Nanobody mutations against the sulfurtransferase subunit TusB

The target was the sulfurtransferase complex subunit TusB from Halobacteria.

Target sequence: MLYLIDEPMADIGLRTAAGDPEAVVVLLQDGVYLTPEIDADLYAVEKDVAVRGVDLPTEIESVSYDAVVELIVENEVKNFA

Starting nanobody, numbered sequentially along the chain: QVQLVESGGGLVQPGGSLRLSCAASGSKHRPRLMGWYRQAPGEQRESVASMYQGGSTNYADSVKGRFTISRDNAKNTVALQMNSLKPEDTAVYYCHAENLSGSSNIHYWGQGTQVTVSS

Co-folded model of the target and the binder:
């Protein structure tokens, strides 16, 4: 399952993702400020990171919006953005 | 550095079965896509089967109904169950994986395992 996470809905979004052993999480917009402590594959949108000056932890992979669109097409999506 | 290690190749009679396995190591994230390609002597490498992390599969028409791809995302492994093997399935089979980084698909390849279907 692909989870799109922005800060306003992050609490419920990340709790939902934590219950999914195959979770793929994309942090976008203000969600890129978060450092989730869940067992999931974590991505952050590179443009949102750059605009905000965020220093990503090594476990979070930076991806473009174009790569996020590909993930959306390839997966079932839960939108918490 | 991501490494892919194949196993399970060999010599088998027509109509026989083999199971290929591939383990991915050194990956920060589970590969977005894992699968199998094959190459016979003098031919181009072709896709055989692939599976997205989300479970969607693709098969070459020549193997549909005979081959089954599966993934164990917890172990970062992909397997190919090959049934009803034919001499035309003879090839080197390569494990393949894709990860996302930035705007790029990053491709990884195993060293290959030989499958020979012969009387």
């Amino acid at each position: 399952m692909l989870y799109l996470i922005d800060e306003p809905m992050a609490d419920i979004g990340l709790r939902t993702a934590a219950g999914d052993p195959e979770a793929v999480v994309v942090l976008l917009q203000d969600g890129v400020y978060l450092t989730p402590e869940i067992d999931a594959d974590l991505y952050a949108v590179e443009k949102d990171v750059a605009v905000r000056g965020v220093d990503l932890p090594t476990e979070i992979e930076s991806v473009s919006y174009d790569a996020v669109v590909e993930l959306i097409v390839e997966n079932e999506v839960k939108n918490f953005a | 550095q991501v490494q892919l290690v194949e196993s399970g190749g060999g010599l088998v009679q027509p109509g026989g079965s083999l199971r290929l396995s591939c383990a991915a190591s050194g990956s920060k994230h589970r590969p977005r896509l894992m699968g199998w390609y094959r190459q016979a002597p003098g031919e181009q490498r072709e896709s055989v089967a692939s599976m997205y992390q989300g479970g969607s599969t693709n098969y070459a028409d020549s193997v549909k109904g005979r081959f089954t791809i599966s993934r164990d995302n917890a172990k970062n492994t992909v397997a190919l169950q090959m049934n009803s093997l034919k001499p035309e399935d003879t090839a080197v089979y390569y494990c393949h994986a894709e990860n996302l980084s930035g705007s790029s698909n990053i491709h990884y390849w195993g060293q290959g395992t030989q499958v020979t279907v012969s009387s």

All structures and binding effects here were computed, and would need confirming by experiment.

Round 1. The first mutation was Y52W in the binder's CDR2, where tyrosine rested against target E74. Under Y52W, predicted affinity moved downward. The variant could not be placed confidently on the target, so its contacts were unknown, but the larger ring may have been hard to fit beside E74.

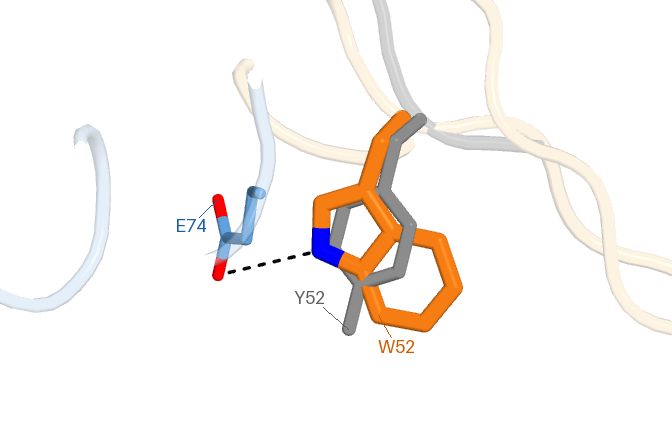
Y52W near target E74, with the old side chain gray, the new one orange and target residues blue. Only one of the repeated predictions is pictured each time, with dashes for its possible hydrogen bonds; only those that persist from model to model count as bonds in the text.

Round 2. S103A removed the hydroxyl from a CDR3 serine that only grazed target S64. The starting design was predicted to remain the better binder. No reliable pose emerged, and so faint an original contact did little to explain the loss.

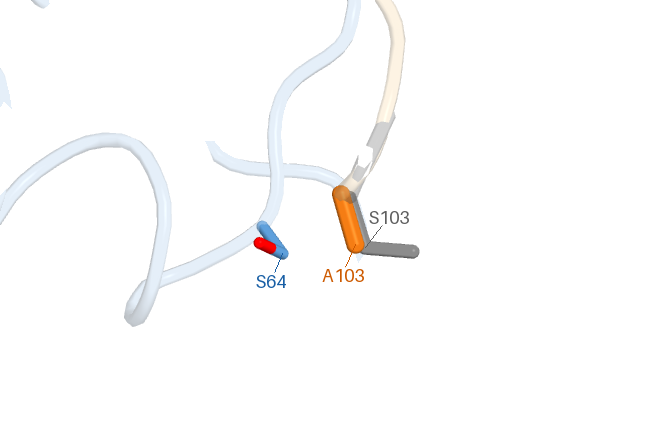
S103A near target S64.

Round 3. G102A added a methyl group to a CDR3 glycine whose backbone hydrogen-bonded to the backbones of target S62 and S64. For G102A, computed binding was lower. The variant's placement was uncertain. Pairing with a target backbone requires a close approach, which even a small side chain might have hindered.

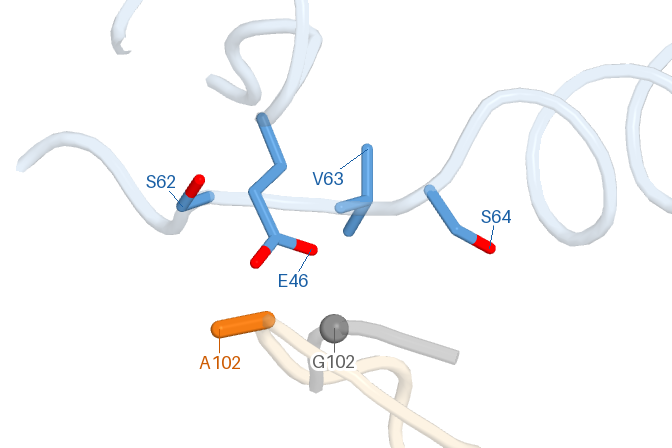
G102A with target E46, S62, V63 and S64.

Round 4. G102K put a long, positively charged side chain on that same glycine beside target S62 and S64. In the prediction, it appeared to compromise binding severely. Again there was no dependable pose, and any attraction to nearby target E46 apparently failed to make up for replacing glycine.

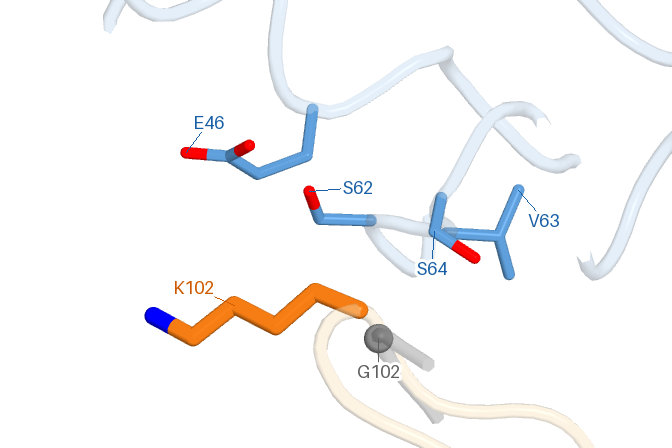
G102K with target E46, S62, V63 and S64.

Round 5. R30I replaced a CDR1 arginine that formed a salt bridge and a backbone hydrogen bond with target D41, packed against E22 and D41, and hydrogen-bonded to the backbones of P21 and A23. R30I was a large loss for predicted binding. Its pose was unresolved, but isoleucine has neither the charge nor the side-chain hydrogen-bond donors that probably suited arginine to this acidic patch.

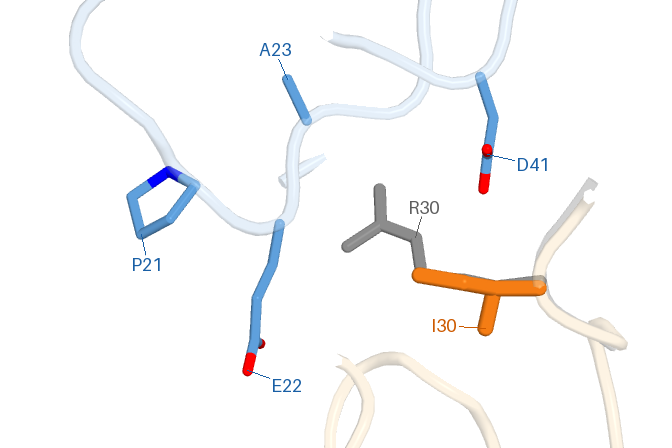
R30I laid onto the earlier design's pose, with target P21, E22, A23 and D41.

Round 6. G102Y brought an aromatic ring to the glycine that paired with target S62 and S64. The variant was predicted to bind far more weakly than the starting design, and it too lacked a trustworthy pose. Three chemically different replacements had now lost ground, the larger two most, suggesting that the loop needed glycine's small size or backbone flexibility.

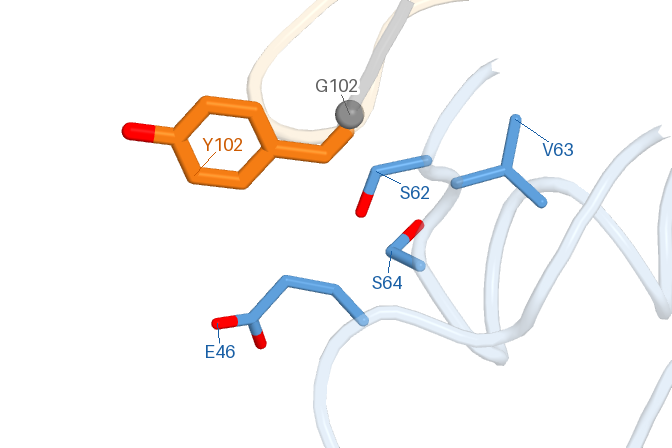
G102Y with target E46, S62, V63 and S64.

Round 7. R32F exchanged a CDR1 arginine that formed salt bridges with target E70 and E74 and also lay against E74. Under R32F, modelled affinity moved upward, and the variant became the best design so far. The phenylalanine packed against E70, L71 and E74, while binder S56 gained a hydrogen bond to E74 and contacts around H29 and R30 shifted. Exposed salt bridges often contribute little because water competes for the charges, so covering L71 and the glutamates' carbon atoms was plausibly worth more.

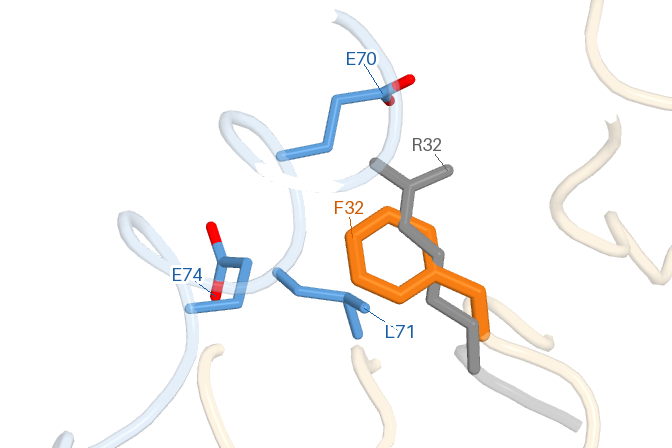
R32F with target E70, L71 and E74.

Round 8. With F32 in place, R30E reversed the charge of the arginine that bridged to target D41 and hydrogen-bonded to the backbones of E22 and A23. The best design so far was expected to remain the stronger binder. The glutamate kept the backbone hydrogen bond to D41 and packed against it, but set two negative charges close together. Like R30I, it gave up the salt bridge and the side-chain hydrogen bonds, the likely cost in both cases.

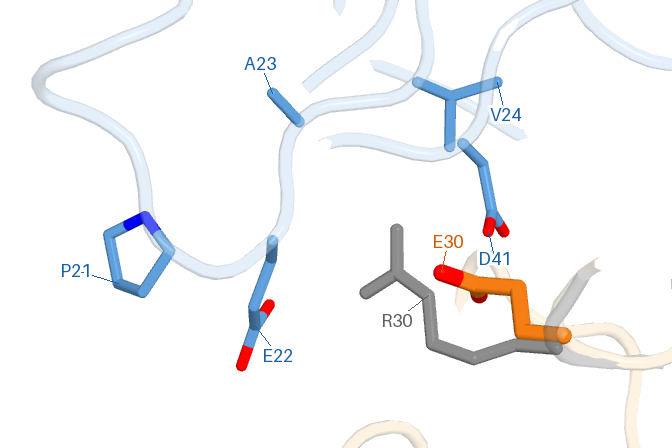
R30E with target P21, E22, A23, V24 and D41.

Round 9. S56W replaced the CDR2 serine that hydrogen-bonded to target E74. For S56W, predicted binding was lower. Tryptophan leaned on E74 without that bond, suggesting that a small polar partner served the glutamate better here than extra surface did.

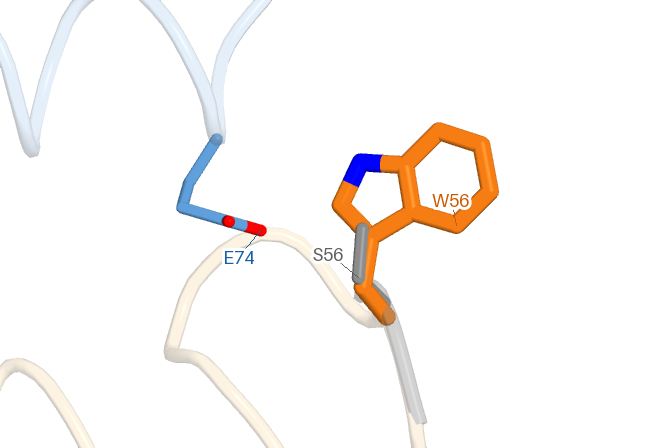
S56W near target E74.

Round 10. L100Y changed a CDR3 leucine that sat against target A67 and L71. The mutation appeared to be neutral for computed binding and was not kept. Tyrosine retained both contacts, reached Y43 and V63, and hydrogen-bonded to E70. Binder Y52 and S101 also gained hydrogen bonds, but F32 lost its packing on E70, L71 and E74, so gains and losses may have cancelled.

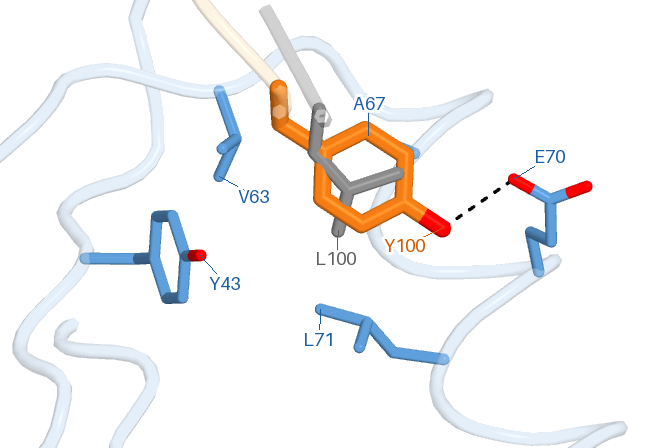
L100Y with target Y43, V63, A67, E70 and L71.

Round 11. Y52H put a smaller ring in place of the binder tyrosine resting on target E74. It was predicted to be about binding-neutral, and tyrosine stayed. Histidine made the same packing contact, which suggested that tyrosine's hydroxyl and extra size added little.

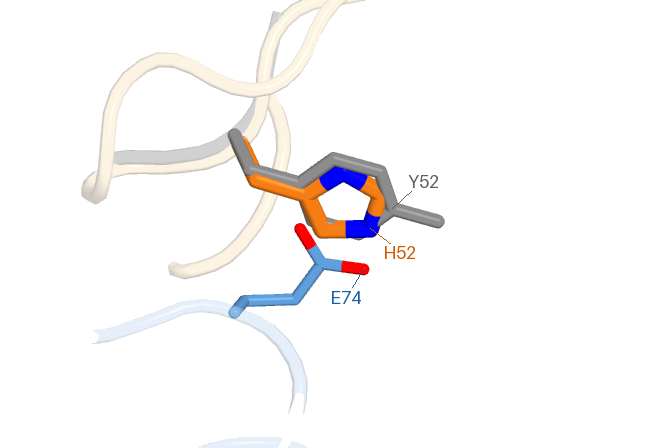
Y52H near target E74.

Round 12. G54K gave a side chain to a CDR2 glycine that scarcely reached target E74 and N75. The variant was modelled as binding more weakly than the best design so far. Lysine packed against E74 but formed no salt bridge, and losing glycine may have restricted the shape of the loop.

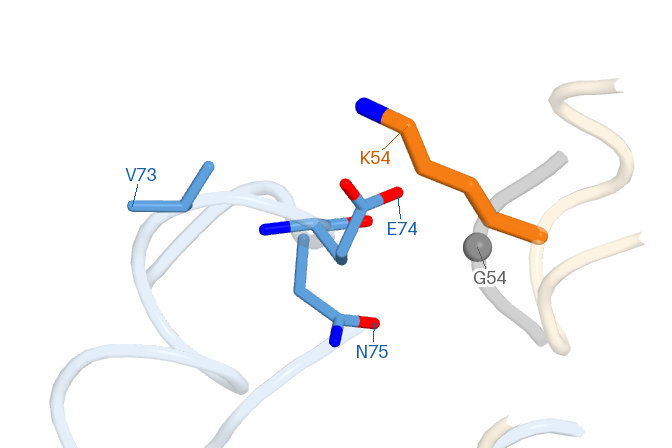
G54K with target V73, E74 and N75.

Round 13. Y52K swapped the binder tyrosine against target E74 for a flexible, positive side chain. Under Y52K, predicted affinity moved upward, and the mutation was carried forward with R32F. Lysine still packed on E74, without a salt bridge, but the backbones of binder G54, G55 and S56 all gained hydrogen bonds to that glutamate. Compared with the three rings tried here, the slender chain perhaps let the loop settle better around E74, helped by its opposite charge.

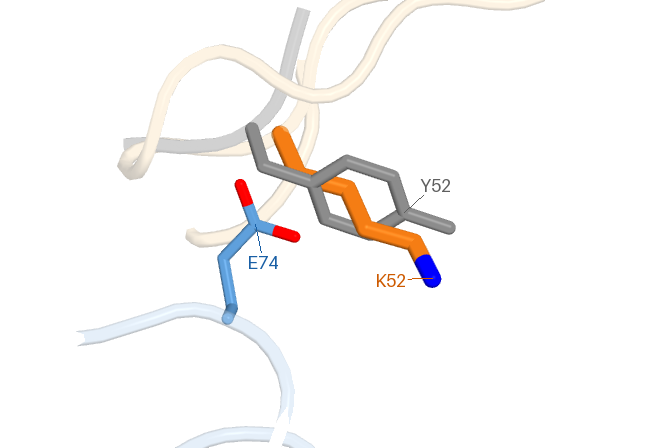
Y52K near target E74.

Round 14. H29V replaced a CDR1 histidine that packed against target D41, L42 and Y43 and hydrogen-bonded to the L42 backbone. The variant was predicted to outperform the best design so far and took its place. Valine touched only D41 and Y43, but binder R30 gained a salt bridge with E22 and packing on D41, and Q53 hydrogen-bonded to N75. The benefit may therefore have been indirect, with the smaller residue letting other side chains seat better.

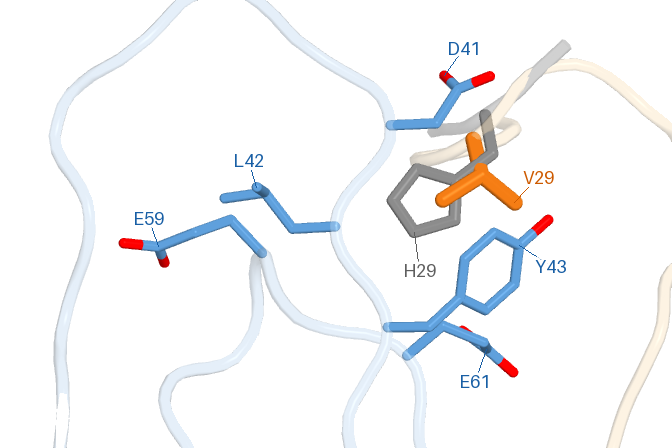
H29V with target D41, L42, Y43, E59 and E61.

Round 15. G54L altered the CDR2 glycine whose backbone now hydrogen-bonded to target E74. For G54L, computed binding was far lower. Leucine packed on N75 and binder K52 gained a salt bridge with E74, but the backbone bonds from positions 54 to 56 all disappeared, as did the bond from Q53 to N75. Together with G54K, this suggested that the loop depended on glycine for its shape.

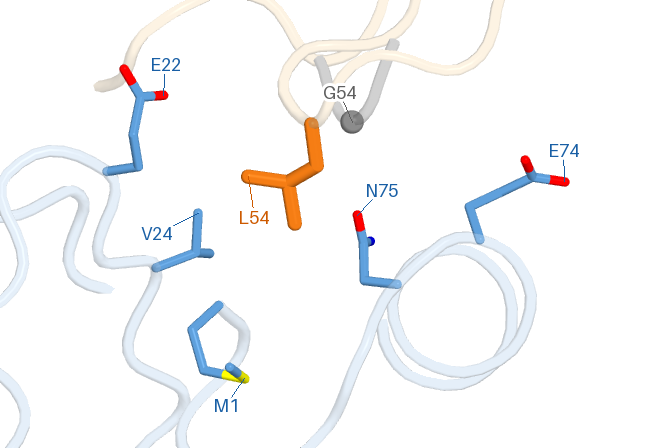
G54L with target M1, E22, V24, E74 and N75.

Round 16. F32H made the binder ring lying on target E70, L71 and E74 smaller and more polar. In the prediction, it appeared to compromise binding and was not kept. Histidine hydrogen-bonded to E70 and touched both glutamates but no longer reached L71, while binder N105 lost its bond to E70. Neither arginine nor histidine had packed on L71, so that nonpolar contact was probably phenylalanine's advantage.

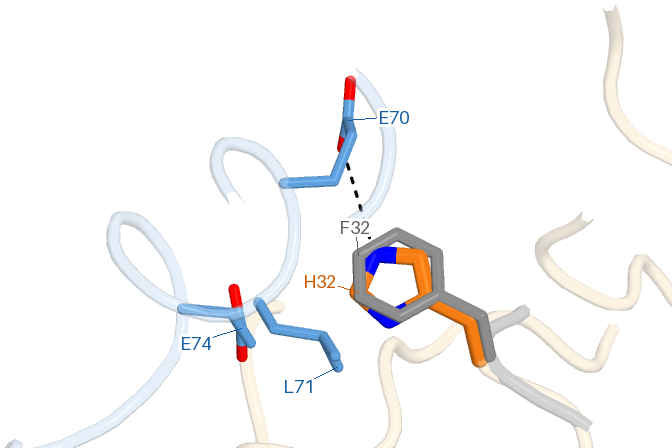
F32H with target E70, L71 and E74.

The best design overall combined H29V, R32F and Y52K. It had a confidently modelled interface and was predicted to bind far better than the start.

Final sequence: QVQLVESGGGLVQPGGSLRLSCAASGSKVRPFLMGWYRQAPGEQRESVASMKQGGSTNYADSVKGRFTISRDNAKNTVALQMNSLKPEDTAVYYCHAENLSGSSNIHYWGQGTQVTVSS

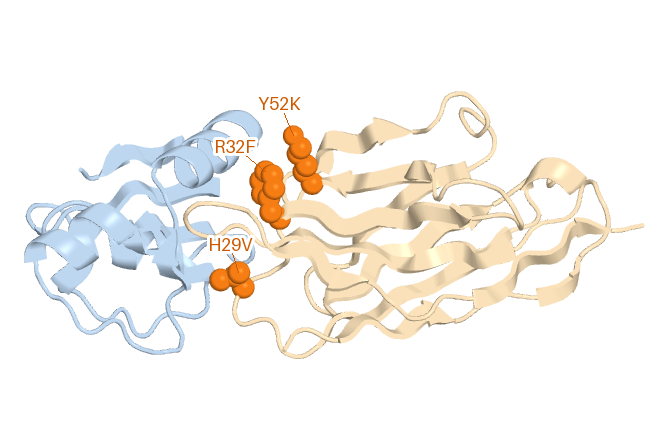
The final complex, with the target pale blue, the binder pale orange and side chains that differ from the start as orange spheres.

Against this acidic target, the predictions favored arginine at binder position 30, bridging target E22 and D41, beside a compact valine at 29 against D41 and Y43. Binder K28 also bridged to target E61, though it was never varied. On the target helix, they favored a nonpolar ring at binder position 32 covering L71, with leucine at 100 against A67 and L71, where tyrosine offered no net gain. Around target E74, they favored lysine at binder position 52, glycine at 54 and serine at 56, in a loop that bonded through its backbone. Near target S64, they favored glycine at 102 and serine at 103. The changes to avoid were side chains at 54 or 102, tryptophan at 52 or 56, polar residues at 32, and loss of the positive charge at 30.